The target was a glycosyltransferase family 2 protein from Heyndrickxia coagulans.

Target sequence: MKVSVILPVYNVANYLDDCMESLARQTLPAYEIIAVDDGSKDGSRKVLKKWAARLPQLKVIRQKHSGAPGGPRNKGLALATGDYIHFLDPDDYIDHGFYGSSFACIRKHDPRYRRDE

Starting nanobody (VHH), numbered sequentially rather than by an antibody scheme: QVQLVESGGGLVQAGGSLRLACIASGRTSSISKTAWFRQAPGKEREFVAAIGFLGFSTYYGESVKGRFTISRDNAKNTVYLQMNRLKPEDTAVYFCAALELYNPGFRLPSAVDFWGQGTQVTVSS

Predicted structure:
């Protein structure tokens, strides 16, 4: 199973470590993680750089701020090469067995694979 | 069910160092962060430091930044707090803490799911 995770990042430095750790702890790892930095002005870029050094599947893309999460999500989707798409907001996290236990429910372009509150 | 046991507290002269250890047992894979808090007499518990489950993310209170270092050895289920250049105002009971859920409010005592019993640190002038 090849899951492409798309992370729209804008000024979320305080949340990114938890989000990234939840992805790094997965028993069935994501195939790729595409983090699109939508012109963040906080420490988000620094946090992403730290995690990119530790996670080979993490790709960090920077762009000019688009004003809404839809822009960076579309950018990430266009770059995705996996069989399944998971849009994950950087202020969320996932359980360490999430992709393994959810395999039968994951469909390409299905947004249901984020933490439900 | 997580149990936390602290060790390494004691009496030290100002400018000295101590290394605290927190050994976790039980369902340790459920932990998101392990933290140290401290409580001086007559004061509220205050956040000292925290470390993520994988050990890649570390967090420090302003009063200890640059002097204290948190680290972990996952093979031993142990989190360490290296305390350097200790001051009399560092005197407190130091508590190990574990959080199960990722919570941006992890610096607050109310976010803690499991507490250790504490270890006394006394820094003489």
């Amino acid at each position: 199973m090849k899951v492409s995770v798309i992370l729209p990042v804008y000024n979320v430095a305080n949340y990114l470590d938890d989000c990234m750790e939840s992805l790094a702890r997965q028993t069935l790892p994501a195939y790729e993680i595409i983090a699109v930095d939508d012109g963040s002005k906080d420490g988000s870029r620094k946090v992403l750089k730290k995690w990119a050094a530790r996670l080979p599947q993490l790709k960090v893309i920077r762009q000019k701020h688009s004003g809404a999460p839809g822009g960076p999500r579309n950018k990430g989707l266009a770059l995705a090469t996996g069989d399944y798409i998971h849009f994950l907001d950087p202020d969320d996290y996932i359980d360490h067995g999430f992709y393994g236990s959810s395999f039968a429910c994951i469909r390409k372009h299905d947004p249901r694979y984020r933490r439900d509150e | 069910q997580v149990q936390l046991v602290e060790s390494g507290g004691g009496l030290v002269q100002a400018g000295g160092s101590l290394r605290l250890a927190c050994i976790a047992s039980g369902r340790t894979s459920s932990i998101s962060k392990t933290a140290w808090f401290r409580q001086a007499p007559g004061k509220e518990r205050e956040f000292v430091a925290a470390i993520g489950f994988l050990g890649f993310s570390t967090y420090y209170g302003e009063s200890v930044k640059g002097r204290f270092t948190i680290s972990r050895d996952n093979a031993k289920n142990t989190v360490y707090l290296q305390m350097n250049r200790l001051k009399p105002e560092d005197t407190a009971v130091y508590f190990c803490a574990a959080l199960e859920l990722y919570n941006p409010g992890f610096r607050l005592p109310s976010a803690v799911d499991f507490w250790g019993q504490g270890t006394q640190v006394t820094v003489s002038s």

All structures and binding outcomes described here were computed, not measured.

## Candidate 1

Ser32Ala in CDR1, with Asn103Gly and Phe106Tyr in CDR3, outperformed the starting design in silico. Asn103 had only grazed the target's Asp18, whereas Gly103 made a backbone hydrogen bond to it, perhaps because glycine let the loop settle closer. Position 32 stayed at the fringe of target Glu21 and Arg25, and position 106 had no stable contact either way. The new bond was a plausible cause, though no mutation was tested alone. This candidate became the template, the basis for further mutations.

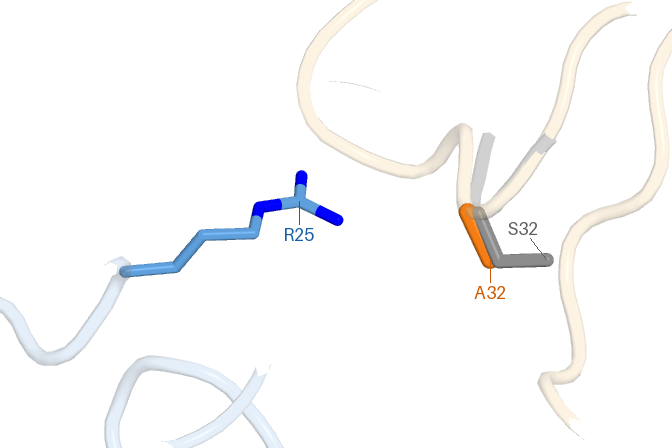
Ser32Ala near target Arg25, with the old side chain in gray, the new one in orange and the target in blue. Dashes in these pictures mark polar contacts in a single prediction; only those that persist from model to model count as bonds in the text.

## Candidate 2

Leu101Lys in CDR3 outperformed the template in silico and was carried forward. Lysine, like leucine, only brushed the target's Tyr93, but its neighbors gained contacts: binder Tyr102 formed a backbone hydrogen bond to Tyr93, and binder Pro104 packed against target Tyr15. The benefit may have been indirect, through the shape of the loop.

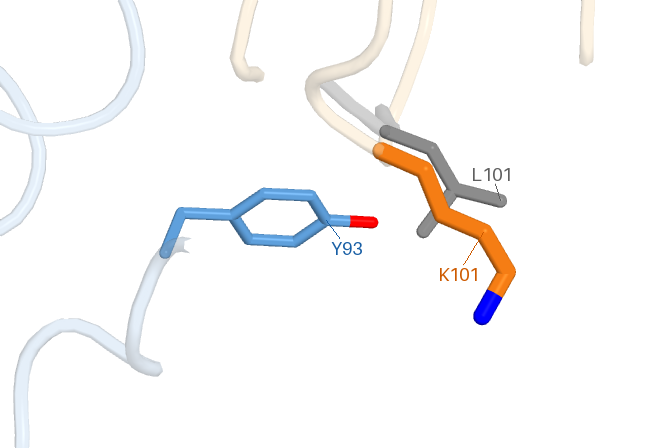
Leu101Lys beside target Tyr93.

## Candidate 3

With Leu54Lys in CDR2 and Tyr102Trp in CDR3, the candidate underperformed in silico by a wide margin, and no reliable pose emerged. Leu54 had rested on the target's Glu21, Ala24 and Arg25, with a backbone hydrogen bond to Glu21. Tyr102 had packed against target Asp18, Glu21 and Tyr93 and hydrogen-bonded to Glu21 and Arg25. Lysine would bring a positive charge next to Arg25, while tryptophan is bulkier than tyrosine and lacks its hydroxyl. Either could have been responsible.

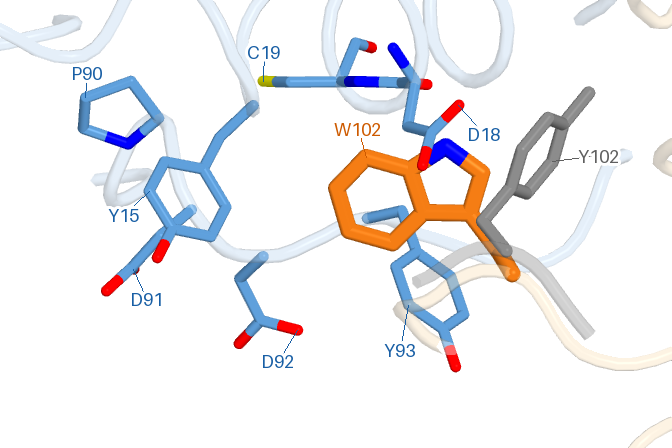
Tyr102Trp laid onto the template's pose, among target Tyr15, Asp18, Asp91, Asp92 and Tyr93.

## Candidate 4

Phe53Ile and Leu54Ala in CDR2, plus Gly103Glu in CDR3, heavily underperformed in silico. The complex could not be modelled with confidence. Phe53 had lain against the target's Arg25 and, like Leu54, made a backbone hydrogen bond to Glu21. Smaller side chains probably covered this helix less well, and Glu103 would have put an acid beside target Asp18. These effects could not be separated.

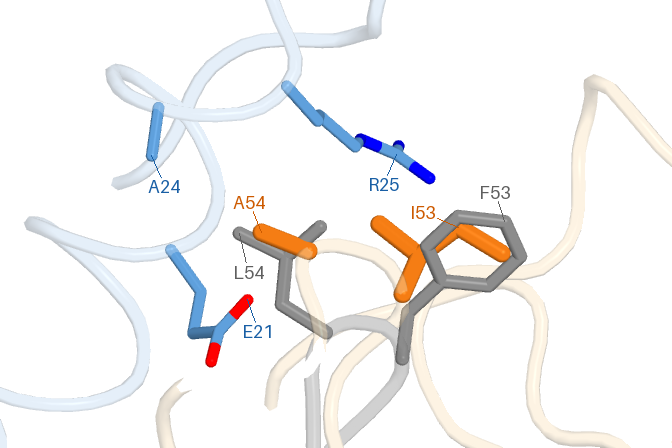
Leu54Ala and Phe53Ile with target Glu21, Ala24 and Arg25.

## Candidate 5

On its own, Gly55Glu in CDR2 badly underperformed the template in silico, leaving no dependable pose. Gly55 had made only marginal contact with the target's Glu21, so lost contacts did not explain the result. The turn may have needed a backbone conformation that glycine adopts easily, and repulsion from Glu21 could have contributed.

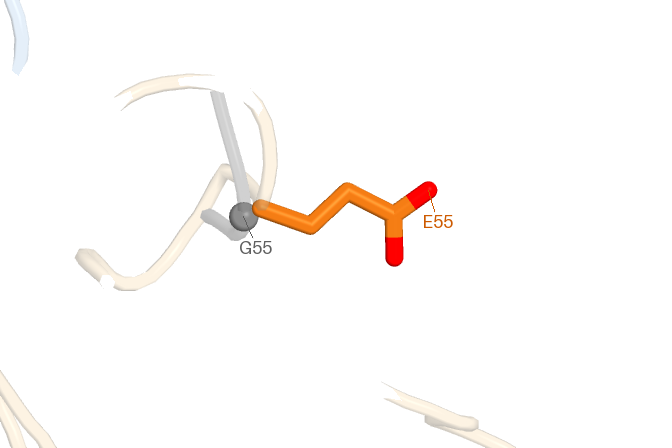
Gly55Glu, with no target residue near enough to be drawn.

## Candidate 6

Pro104Leu in CDR3 performed on a par with the template in silico and was not kept. Leucine preserved proline's packing against the target's Tyr15 and also reached Asn14. The proline ring therefore seemed dispensable, and the extra contact brought no predicted advantage.

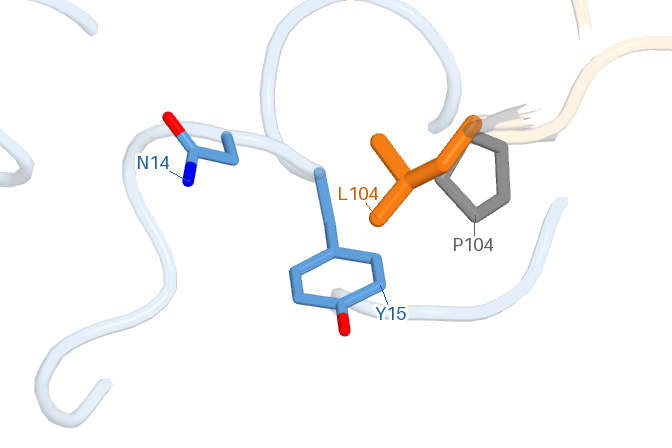
Pro104Leu with target Asn14 and Tyr15.

## Candidate 7

The CDR3 mutation Lys101Trp led the candidate to underperform severely in silico. Tryptophan skimmed the target's Tyr93 just as lysine had, so the contacts offered no explanation. Since lysine had also beaten leucine, this position may have suited a flexible, charged side chain better than a hydrophobic one.

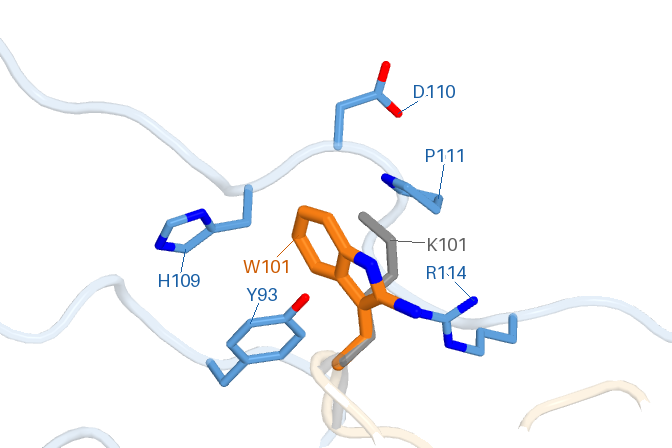
Lys101Trp, with the template laid onto the new pose, near target Tyr93, His109, Asp110, Pro111 and Arg114.

## Candidate 8

Together, Ser57Leu in CDR2 and Leu108Lys in CDR3 outperformed the template in silico, and both were carried forward. Ser57 had touched and hydrogen-bonded to the target's Asp17. Leucine gave up that bond but packed across Asp17, Glu21 and Trp51, whose indole ring suits a nonpolar partner. Position 108 stayed out of lasting contact. Elsewhere, binder Ser29 gained packing against target His96 and binder Phe56 against target Lys50, while Tyr102 lost its backbone bond to Tyr93. The broader packing may have helped, but neither mutation was isolated.

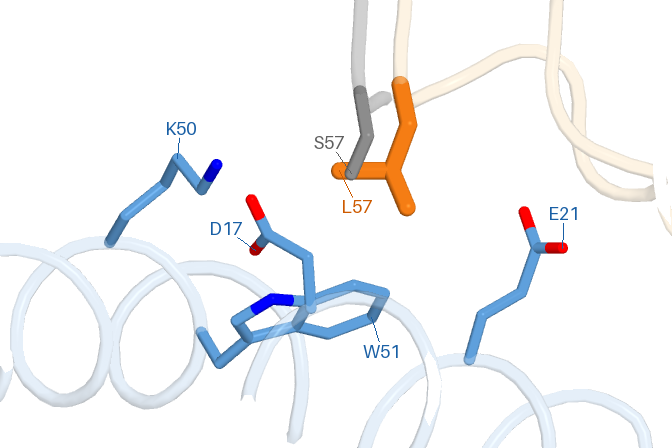
Ser57Leu with target Asp17, Glu21, Lys50 and Trp51.

## Candidate 9

The CDR2 pair Phe53Ala and Leu54Pro greatly underperformed in silico. Ala53 hardly reached the target's Arg25, and Pro54 still met Ala24 and Arg25 but no longer Glu21. Both positions lost their backbone hydrogen bonds to Glu21, consistent with a distorted turn and with proline's lack of an amide hydrogen. Binder Tyr102 also lost its bond to Glu21, and Phe56 its contact with target Lys50. The disruption around Glu21 was a likely cause.

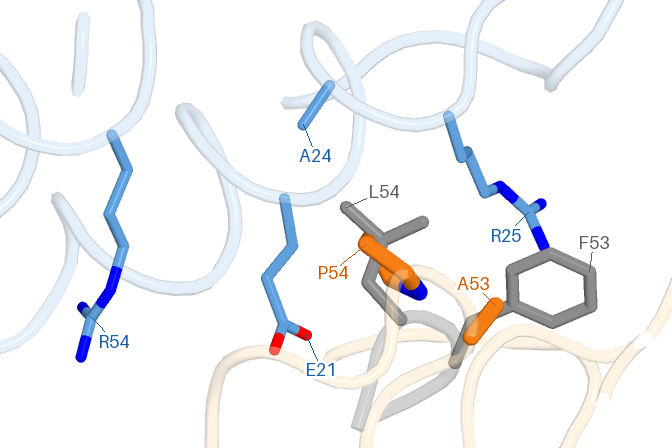
Leu54Pro and Phe53Ala with target Glu21, Ala24, Arg25 and Arg54.

## Candidate 10

Phe53Tyr and Leu57Thr in CDR2, with Gly105Asn in CDR3, roughly matched the template in silico and were not adopted. Tyr53 kept phenylalanine's contacts with the target's Glu21 and Arg25, and position 105 remained unengaged. Thr57 packed only against target Asp17, giving up Glu21 and Trp51, and binder Ser29 lost its packing on His96. Unless another mutation compensated, leucine's wider reach was not essential.

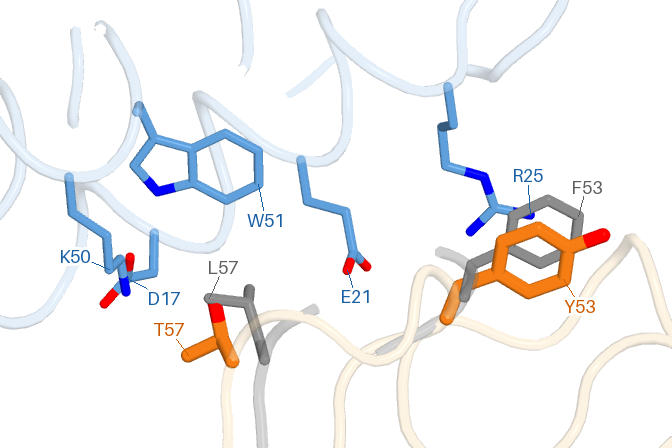
Leu57Thr and Phe53Tyr with target Asp17, Glu21, Arg25, Lys50 and Trp51.

## Candidate 11

A candidate carrying Leu54Asn and Phe56Leu in CDR2 and Pro104Asn in CDR3 sharply underperformed in silico. Its placement on the target was uncertain. Phe56 had lain against the target's Lys50, Trp51 and Arg54, where aromatic and cationic groups favor a ring that leucine lacks. The two asparagines put polar amides where nonpolar side chains had covered target Ala24 and Tyr15. Any of these changes might have mattered.

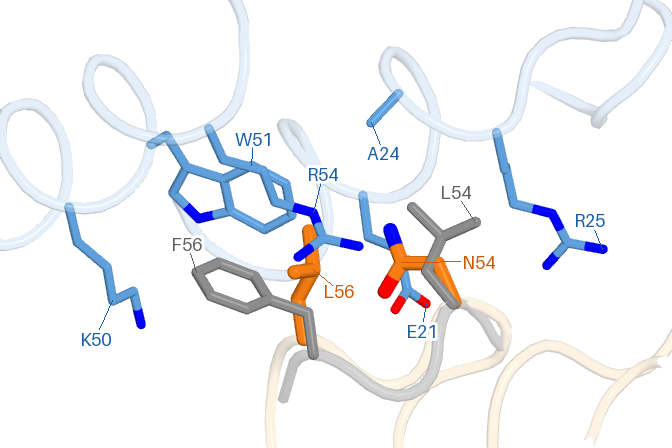
Phe56Leu and Leu54Asn laid onto the template's pose, with target Glu21, Ala24, Arg25, Lys50, Trp51 and Arg54.

## Candidate 12

Phe53Tyr alone came out about level with the template in silico, so phenylalanine stayed. The backbone hydrogen bond to the target's Glu21 and the packing against Arg25 both persisted. Either ring apparently served, and the hydroxyl added no contact.

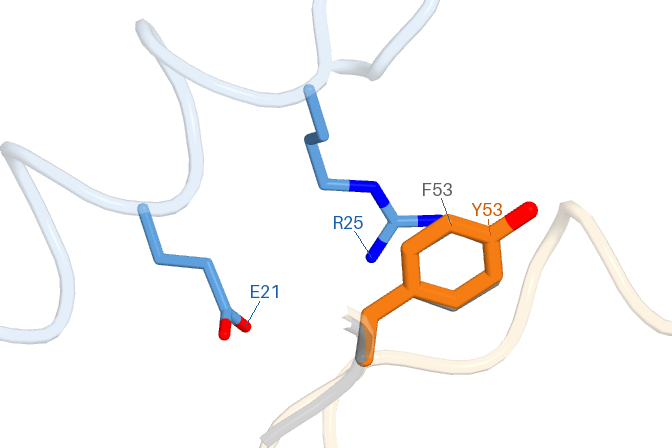
Phe53Tyr with target Glu21 and Arg25.

## Candidate 13

Gly52Arg in CDR2 underperformed drastically in silico, with no trustworthy pose. Gly52 had sat just within reach of the target's Glu21. Although the nearby acidic residues might seem to invite arginine, there was probably no room for it without displacing binder residues 53 and 54.

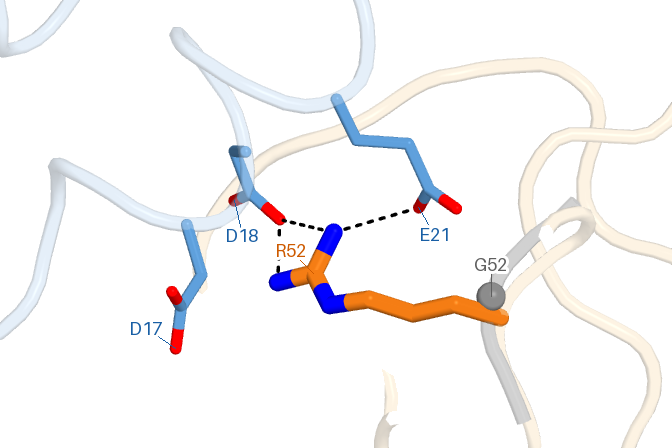
Gly52Arg near target Asp17, Asp18 and Glu21.

## Candidate 14

Combining Leu54Ala and Gly55Arg in CDR2 with Tyr102Lys in CDR3 gave a candidate that strongly underperformed in silico and could not be placed confidently. Alanine shortened the side chain covering the target's Ala24 and Arg25. Lysine removed the ring that had packed against target Asp18, Glu21, Ser22 and Tyr93. Position 55 had now fared poorly with either charge, which fitted a need for glycine, though the accompanying mutations prevented a firm conclusion.

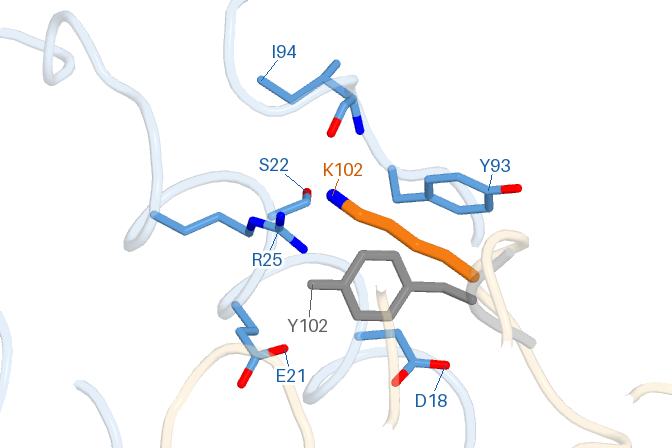
Tyr102Lys laid onto the template's pose, with target Asp18, Glu21, Ser22, Arg25, Tyr93 and Ile94.

## Candidate 15

Tyr59Phe in CDR2, with Tyr102Phe and Pro104Asp in CDR3, also underperformed by a large margin in silico. No convincing pose was found. Tyr59 had only skirted the target's Asp17 and Asp18. Phe102 lacked the hydroxyl for tyrosine's hydrogen bonds to target Glu21 and Arg25, and Asp104 put a charge at the Tyr15 packing site, near acidic Asp18. Both were plausible causes, but neither was tested separately.

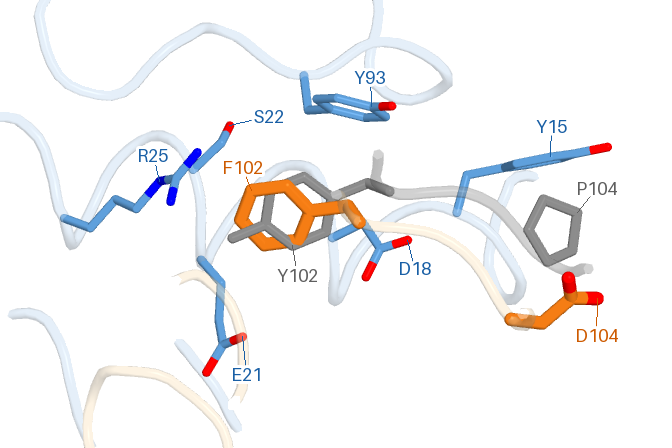
Tyr102Phe and Pro104Asp with target Tyr15, Asp18, Glu21, Ser22, Arg25 and Tyr93.

## Final design and target preferences

Candidate 8 was the best overall, carrying Ser32Ala, Ser57Leu, Leu101Lys, Asn103Gly, Phe106Tyr and Leu108Lys. It far outperformed the starting design in silico, and its interface was predicted with confidence.

Final sequence: QVQLVESGGGLVQAGGSLRLACIASGRTSSIAKTAWFRQAPGKEREFVAAIGFLGFLTYYGESVKGRFTISRDNAKNTVYLQMNRLKPEDTAVYFCAALEKYGPGYRKPSAVDFWGQGTQVTVSS

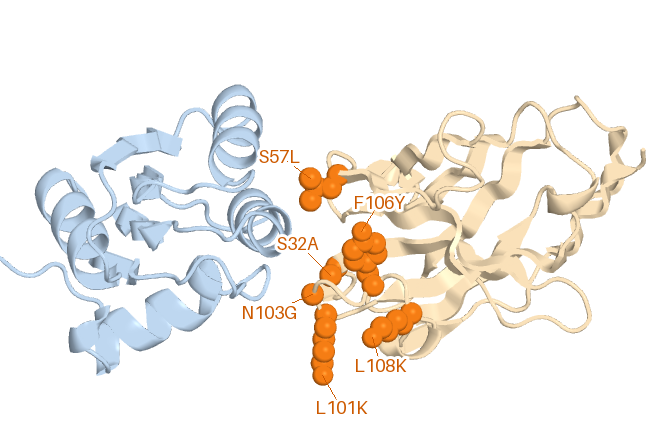
The final complex, with the target in pale blue, the binder in pale orange and side chains that differ from the start as orange spheres.

The predictions favored a binder centered on the target helix bearing Asp18, Glu21 and Arg25. In CDR2, this meant phenylalanine or tyrosine at 53 and leucine at 54, both with backbone hydrogen bonds to Glu21, and an aromatic at 56 against target Lys50, Trp51 and Arg54. In CDR3, they favored Tyr102 bridging Glu21 and Arg25, Gly103 bonding to Asp18, lysine at 101, and proline or leucine at 104 against Tyr15. In CDR1, which was unchanged at these positions, Lys33 formed a salt bridge with Asp18, and the backbones of Ser29 and Ile31 bonded to Arg25. Leucine at 57 reached target Trp51, although threonine appeared acceptable.

The clearest mutations to avoid were Gly52Arg, Gly55Glu and Lys101Trp, each heavily penalized on its own. The predictions also disfavored every candidate that replaced Leu54 or Tyr102, removed the ring at 53 or 56, or made 104 polar, though those changes were only tried in combination.